Interviewer: The target is the ribosomal silencing factor RsfS from Spirochaetota.

Target sequence: MILTGGIVKTEIHEQARGCAKALSDGKGLEISIIDLTELGSWTDFFVVAGATSITHMRGLLRNLEEHAHLQGIAALRRPQLQEDDEWCLVDYGDFVVHIMSQGARQFYDLESLWHEGQIERLAE

Starting minibinder sequence: MRRRRRMSFEELEAEVERAIRNIKDEALKKRLERALKFFQSVFKKYKRDGDEDPILDAIKMSLLMLLEYAEDEDNQ

Structure prediction before any mutation:
């Protein structure tokens, strides 16, 4: 049962880790990968990163998009980030990336919601 | 200022459903419908555990995020 699913999950997990690394290279804060595969979710992973400013969020988004392009990973919708946004969502289908201001990150606490899944934190 | 602050889960549900109906890409529409159903099921699970569970606010905020995704005009 899991053999084929395990192979696909491993590839998707590594894609999510690559995106998390791109956010880490841009100095994204408190980067986490939340494994949703056991929860019947609409996507397999969330990647979450904090940012210190809108300028930082734009830099993170740029790094993410460059990495995804090199890896052949296409977003399902074109991401947009306006001057007063606190939350940027990039949907790659099999995983979703959240880039959030520190205030939004604290307020919405996505990791607490999904703590029944596995959470992997990246070292800075 | 998108202060959809303190909207009930039910009010957010209705807005998400409306926004999803306006999406023209059928594959994306179905994907966001699955996301909505997922958050609905999670909310019901935790609501049965207690109306005052702090996790209910996090679920509502996930729904707000979904609403903003669905309302993005580039996706119309």
């Amino acid at each position: 049962m899991i053999l084929t699913g395990g192979i696909v999950k491993t590839e998707i997990h590594e894609q999510a880790r690559g995106c998390a690394k791109a956010l880490s290279d841009g100095k994204g804060l408190e980067i986490s990968i939340i494994d949703l595969t056991e929860l019947g979710s609409w996507t397999d992973f969330f990647v979450v990163a904090g940012a210190t400013s809108i300028t930082h969020m734009r830099g993170l988004l740029r790094n993410l998009e460059e990495h995804a392009h090199l890896q052949g990973i296409a977003a399902l919708r074109r991401p947009q980030l306006q001057e007063d946004d606190e939350w940027c969502l990039v949907d790659y289908g099999d995983f979703v990336v959240h880039i959030m201001s520190q205030g939004a990150r604290q307020f919405y606490d996505l990791e607490s919601l999904w703590h029944e899944g596995q959470i992997e934190r990246l070292a800075e | 200022m998108r202060r959809r602050r303190r909207m009930s889960f039910e009010e957010l549900e209705a807005e998400v459903e409306r926004a999803i109906r306006n999406i023209k890409d059928e594959a994306l529409k179905k994907r966001l419908e699955r996301a909505l159903k997922f958050f609905q099921s999670v909310f019901k699970k935790y609501k049965r555990d207690g109306d005052e569970d702090p996790i209910l606010d996090a679920i509502k905020m996930s729904l707000l995020m979904l609403l903003e995704y669905a309302e993005d005009e580039d996706n119309q």

Designer: All structures and binding outcomes here are computed predictions, with no experiment behind them.

Interviewer: Binder Arg31, on helix 3, forms a salt bridge with target Asp91, hydrogen-bonds to the backbones of Trp42 and Gly93, and lies against those two and Leu76. Is it correct that Arg31→Tyr outperforms the starting design?

Designer: No, it is predicted to underperform, and no reliable binding arrangement emerges. Tyrosine lacks the positive charge and probably cannot reproduce arginine's several hydrogen bonds.

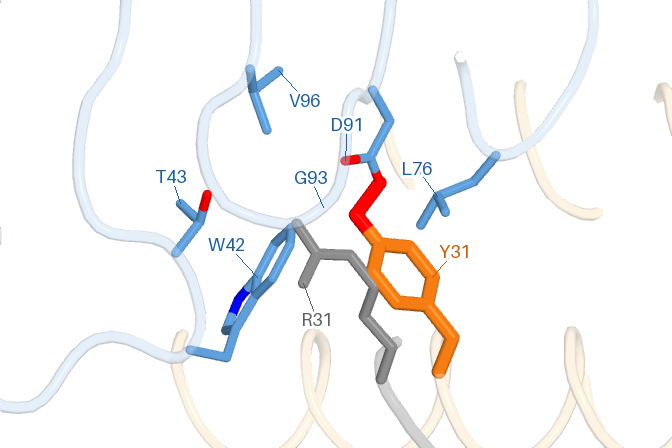
Arg31→Tyr is shown with the old side chain gray, the new one orange, and target residues including Trp42, Asp91 and Gly93 blue. Each close-up shows one of several predicted models, with close polar atoms joined by dashes; the text goes by what most predictions agree on, which may be fewer bonds.

Interviewer: Binder Asn75, in a loop, touches and hydrogen-bonds to target Arg77. Assume Asn75→Trp is introduced. Is binding predicted to drop?

Designer: Yes, it is predicted to drop, and the binder's placement becomes uncertain. A bulky ring may be a poor substitute for that small polar contact.

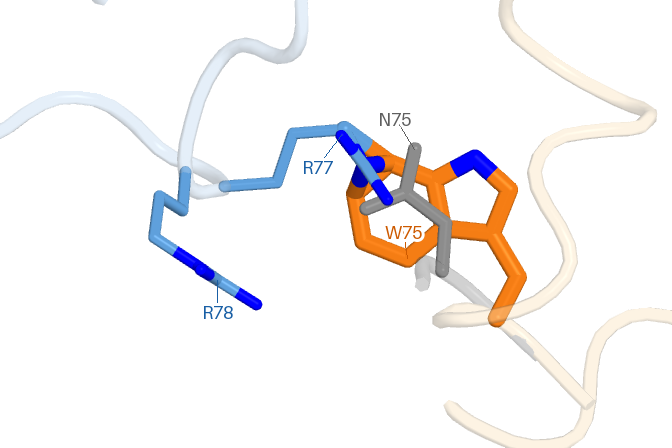
Asn75→Trp is shown with target Arg77 and Arg78.

Interviewer: Binder Phe38, on helix 3, sits against target Leu39, Gly40, Ser41, Trp42 and Trp114. Does Phe38→Leu leave binding intact?

Designer: No, it impairs predicted binding, leaving no dependable contacts to inspect. Leucine is also hydrophobic, so the ring's size and flat shape probably matter beside the two tryptophans.

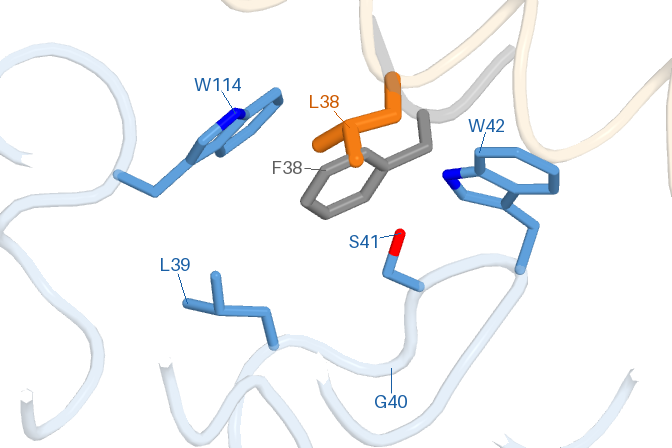
Phe38→Leu is shown with target Leu39, Gly40, Ser41, Trp42 and Trp114.

Interviewer: Arg31→Phe replaces the binder's link to target Asp91, Trp42, Leu76 and Gly93. How does it fare against the starting design?

Designer: It is predicted to fare worse, with no clear docking position. Phenylalanine could offer packing, but its side chain forms neither salt bridges nor ordinary hydrogen bonds, which likely explains the loss.

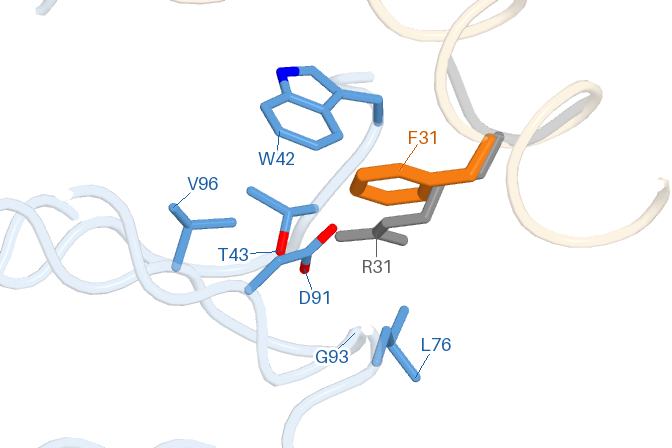
Arg31→Phe is laid onto the earlier design's pose, near target Trp42, Leu76, Asp91 and Gly93.

Interviewer: Binder Pro54, on helix 4, has no consistent contact with the target. Does Pro54→Ser improve or worsen binding?

Designer: It improves predicted binding, and this becomes the working design. Ser54 makes no lasting contact either. Elsewhere, binder Tyr46 gains a hydrogen bond to the backbone of target Leu113, and binder Ala58 settles against that leucine as binder Ile55 loses its packing there. Proline constrains the backbone, so removing it may let the helix sit differently.

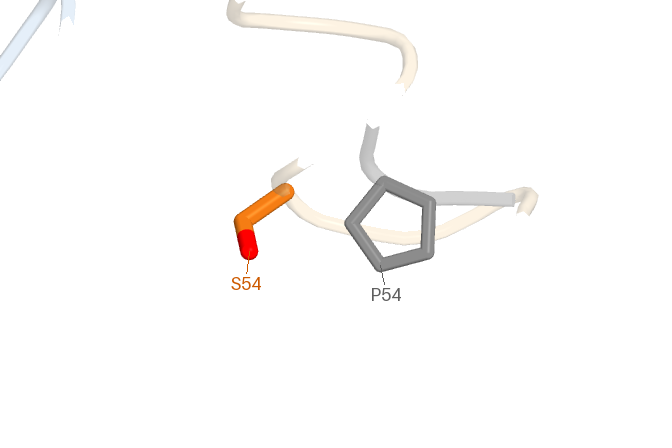
Pro54→Ser is shown with no target residue close enough to draw.

Interviewer: With Ser54 in place, binder Arg31 keeps its bonds to target Asp91, Trp42 and Gly93. Is it correct that Arg31→Tyr outperforms this working design?

Designer: No, it is predicted to underperform by a wide margin. The complex is again uncertain, suggesting that Ser54 cannot make up for the missing arginine.

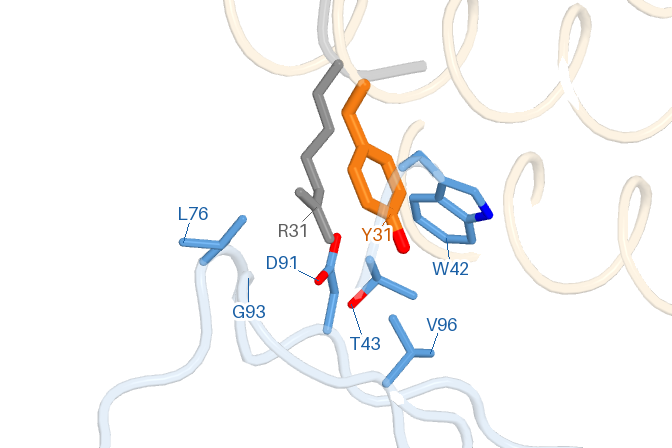
Arg31→Tyr is laid onto the earlier design's pose, beside target Trp42, Asp91 and Gly93.

Interviewer: Assume Arg31→Ile is introduced at that same binder position, facing target Asp91 and Leu76. Is binding predicted to drop?

Designer: Yes, it is predicted to drop sharply, and the binder cannot be placed reliably. Short, branched and nonpolar, isoleucine presumably lacks both the reach and the chemistry for arginine's partners.

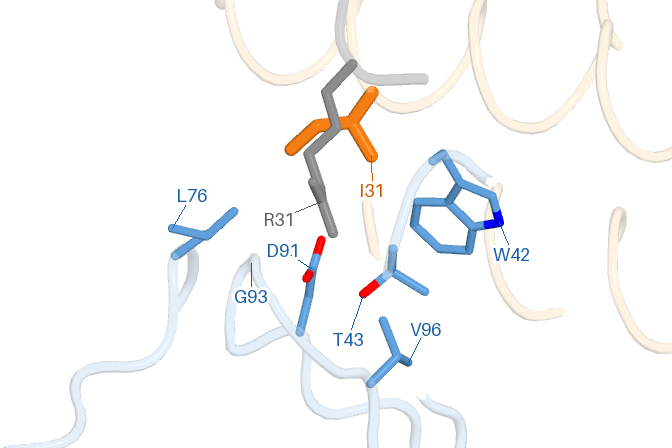
Arg31→Ile is laid onto the earlier design's pose, near target Trp42, Leu76 and Asp91.

Interviewer: Binder Tyr46, on helix 3, hydrogen-bonds to the backbone of target Leu113. Does Tyr46→Phe leave binding intact?

Designer: No, it greatly impairs predicted binding and yields no trustworthy arrangement. Only the hydroxyl is removed, which suggests that this working design depends heavily on its hydrogen bond.

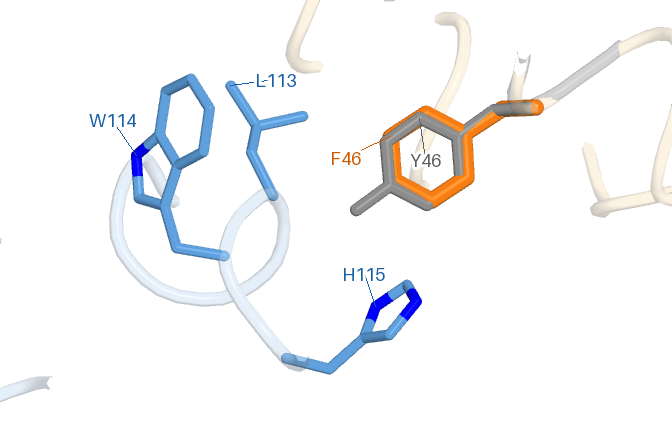
Tyr46→Phe is laid onto the earlier design's pose, with target Leu113, Trp114 and His115.

Interviewer: Binder Val42, on helix 3, rests against target Trp114. How does Val42→Glu fare compared with the working design?

Designer: It fares worse in the prediction, and its contacts are uncertain. A charged carboxylate is probably a poorer neighbour for the tryptophan ring than valine's methyl groups.

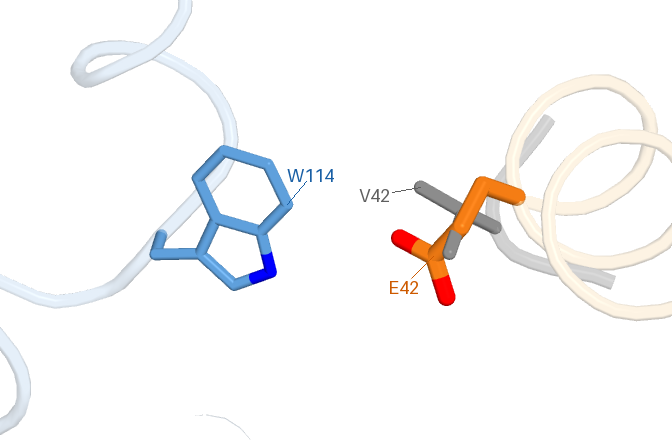
Val42→Glu is shown with target Trp114.

Interviewer: Binder Ile55, on helix 4, only grazes target Ser112 and Leu113. Does Ile55→Gln improve or worsen binding?

Designer: It greatly improves predicted binding, so the working design now carries Ser54 and Gln55. The glutamine hydrogen-bonds to the backbone of target Ser112 and lies against Leu113. Binder Ala58 gains contact with target Tyr108, while binder Met65 loses target His98. The likely advantage is a flexible side chain whose amide can bond to backbone, as isoleucine's cannot.

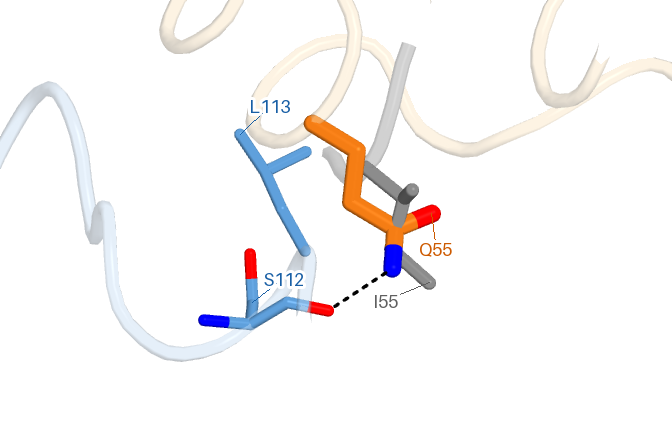
Ile55→Gln is shown with target Ser112 and Leu113.

Interviewer: Binder Tyr69, on helix 4, contacts target Arg77, Leu89 and Asp91, and hydrogen-bonds to that aspartate. Is it correct that Tyr69→Gly outperforms the working design?

Designer: No, it is predicted to do far worse. Gly69 merely brushes target Arg77, and binder Arg31 and Gln55 lose their bonds to target Trp42 and Ser112, respectively. New contacts, including a salt bridge from binder Lys45 to target Glu116, do not compensate. Losing both ring and hydroxyl is the probable cause, and glycine may also loosen the helix.

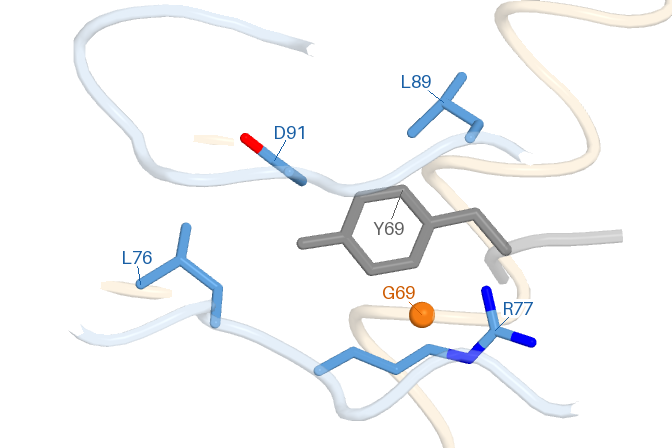
Tyr69→Gly is shown with target Leu76, Arg77, Leu89 and Asp91.

Interviewer: Binder Tyr46 now leans on target Leu113 as well as bonding to its backbone. Assume Tyr46→Phe is introduced here. Is binding predicted to drop?

Designer: No, it is predicted to stay about level, and the working design keeps tyrosine. Phe46 loses the hydrogen bond but holds the packing. Perhaps binder Gln55, bonded to the neighbouring target Ser112, makes the hydroxyl dispensable. The cost of a substitution can depend on the rest of the design.

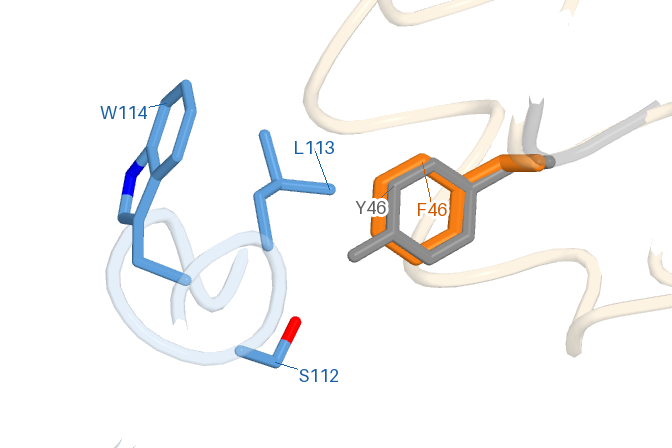
Tyr46→Phe is shown with target Ser112, Leu113 and Trp114.

Interviewer: Binder Arg31 still links target Asp91, Trp42 and Gly93. With Gln55 present, does Arg31→Tyr leave binding intact?

Designer: No, it severely impairs predicted binding, and no convincing complex forms. Gln55 grips a different patch and apparently cannot stand in for arginine's polar network.

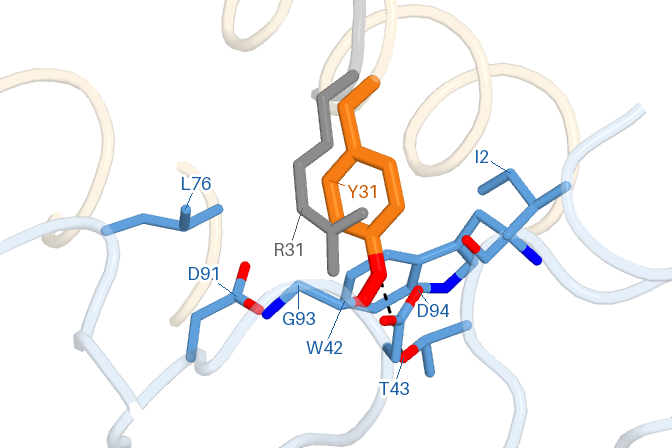
Arg31→Tyr is shown with target residues including Trp42, Asp91, Gly93 and Asp94.

Interviewer: Binder Met65, on helix 4, lies against target Trp87. How does Met65→Phe fare?

Designer: It is predicted to fare far worse than the working design. Phe65 touches both Trp87 and Leu89 of the target, while binder Arg34 loses contact with target Trp42. Those changes do not readily explain so large a loss, though a rigid ring may fit less well than flexible methionine.

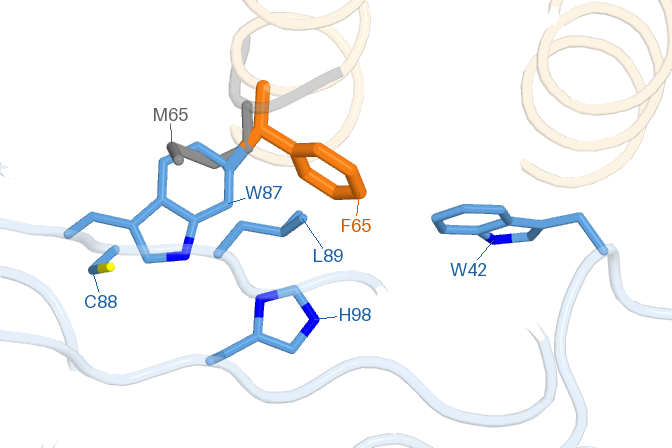
Met65→Phe is shown with target residues including Trp87, Leu89 and His98.

Interviewer: Binder Ser41, on helix 3, makes no persistent target contact. Does Ser41→Arg improve or worsen binding?

Designer: Neither; the prediction looks neutral, and serine stays. Arg41 hydrogen-bonds to the backbones of target Leu39 and Gly40, and binder Gln55 adds a bond to target Ser112. The cost of immobilising a long side chain and displacing its water may cancel those gains.

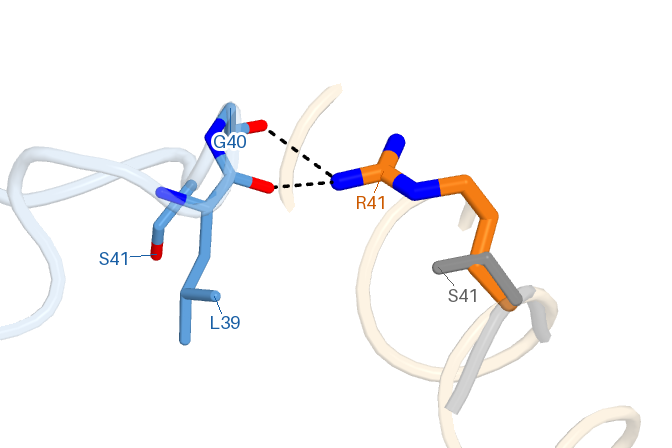
Binder Ser41→Arg is shown with the target's Leu39, Gly40 and Ser41.

Interviewer: Binder Val42 still sits against target Trp114. In this working design, does binding survive Val42→Glu intact?

Designer: No, predicted binding weakens greatly. Glu42 still touches Trp114, but binder Phe39, Ala58 and Met61 lose contact with target Trp42, Tyr108 and Trp87, respectively. A partly buried charge may be unsettling the packing of both helices.

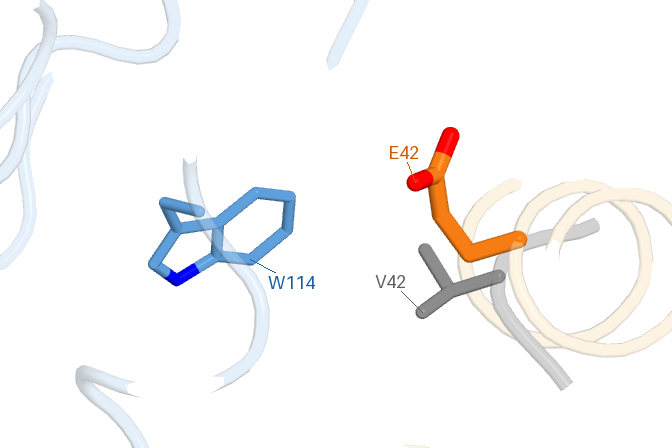
Val42→Glu is shown beside target Trp114.

Interviewer: Binder Phe38 now contacts target Leu39, Ser41, Trp42 and Trp114. Is it correct that Phe38→Thr outperforms the working design?

Designer: No, it is predicted to fall far short. Thr38 keeps only target Ser41, adding a hydrogen bond to it. The binder shifts, gaining contacts at target Phe107 and Tyr108, while its Tyr46 loses packing and its Gln55 loses the backbone bond. As with leucine, a smaller side chain seems unable to fill the ring's place.

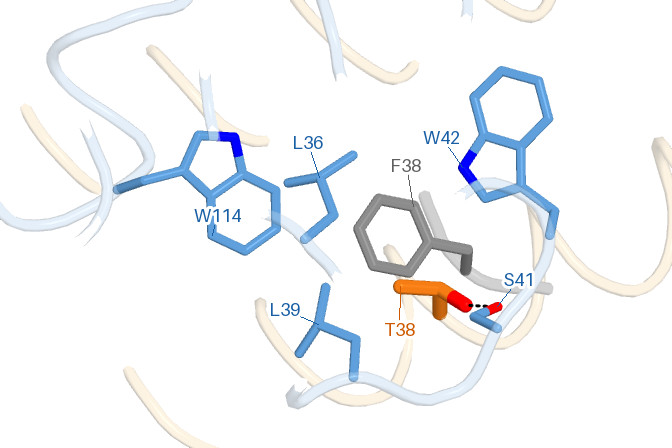
Phe38→Thr is shown with target Leu36, Leu39, Ser41, Trp42 and Trp114.

Interviewer: Binder Tyr46 touches target Leu113 and bonds to its backbone. Does binding survive Tyr46→Ala intact?

Designer: No, it is predicted to weaken a great deal. Ala46 makes no sustained contact, binder Gln55 loses its packing with target Leu113, and binder Met61 loses target Trp87. Since phenylalanine is tolerated in this same design, the ring appears to be what counts here.

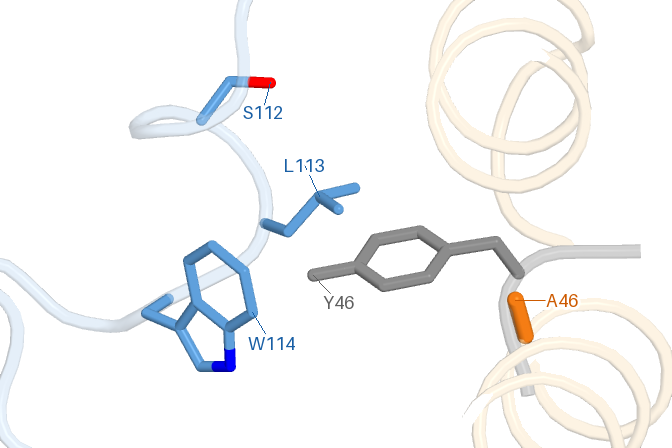
Tyr46→Ala is shown with target Ser112, Leu113 and Trp114.

Interviewer: Which design is best overall?

Designer: The one carrying Pro54→Ser and Ile55→Gln. It is predicted to bind far better than the start, and its interface is modelled with confidence.

Final sequence: MRRRRRMSFEELEAEVERAIRNIKDEALKKRLERALKFFQSVFKKYKRDGDEDSQLDAIKMSLLMLLEYAEDEDNQ

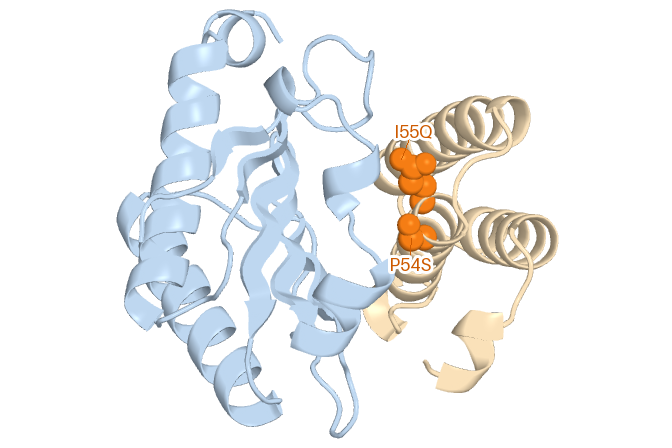
The whole final complex is shown with the target pale blue, the binder pale orange, and the side chains from Pro54→Ser and Ile55→Gln as orange spheres.

Interviewer: What does this target want from a binder?

Designer: On binder helix 3, the predictions favor arginine at 31, to pair with target Asp91 and bond to nearby backbone. They favor an aromatic ring at 38 against target Trp42 and Trp114, nonpolar valine at 42 against Trp114, and a ring at 46 beside Leu113. Tyrosine is the safer choice at 46, because phenylalanine matches it only with Gln55 present.

On binder helix 4, they favor serine over proline at 54, glutamine at 55 for the backbone of target Ser112, methionine over phenylalanine at 65 beside Trp87, and tyrosine at 69 for Arg77, Leu89 and Asp91.

They argue against aromatic or hydrophobic replacements at binder position 31, smaller side chains at 38, glutamate at 42, removing the rings at 46 or 69, and tryptophan in place of Asn75. Extra contacts alone, as binder Arg41 and Phe65 show, do not guarantee better predicted binding.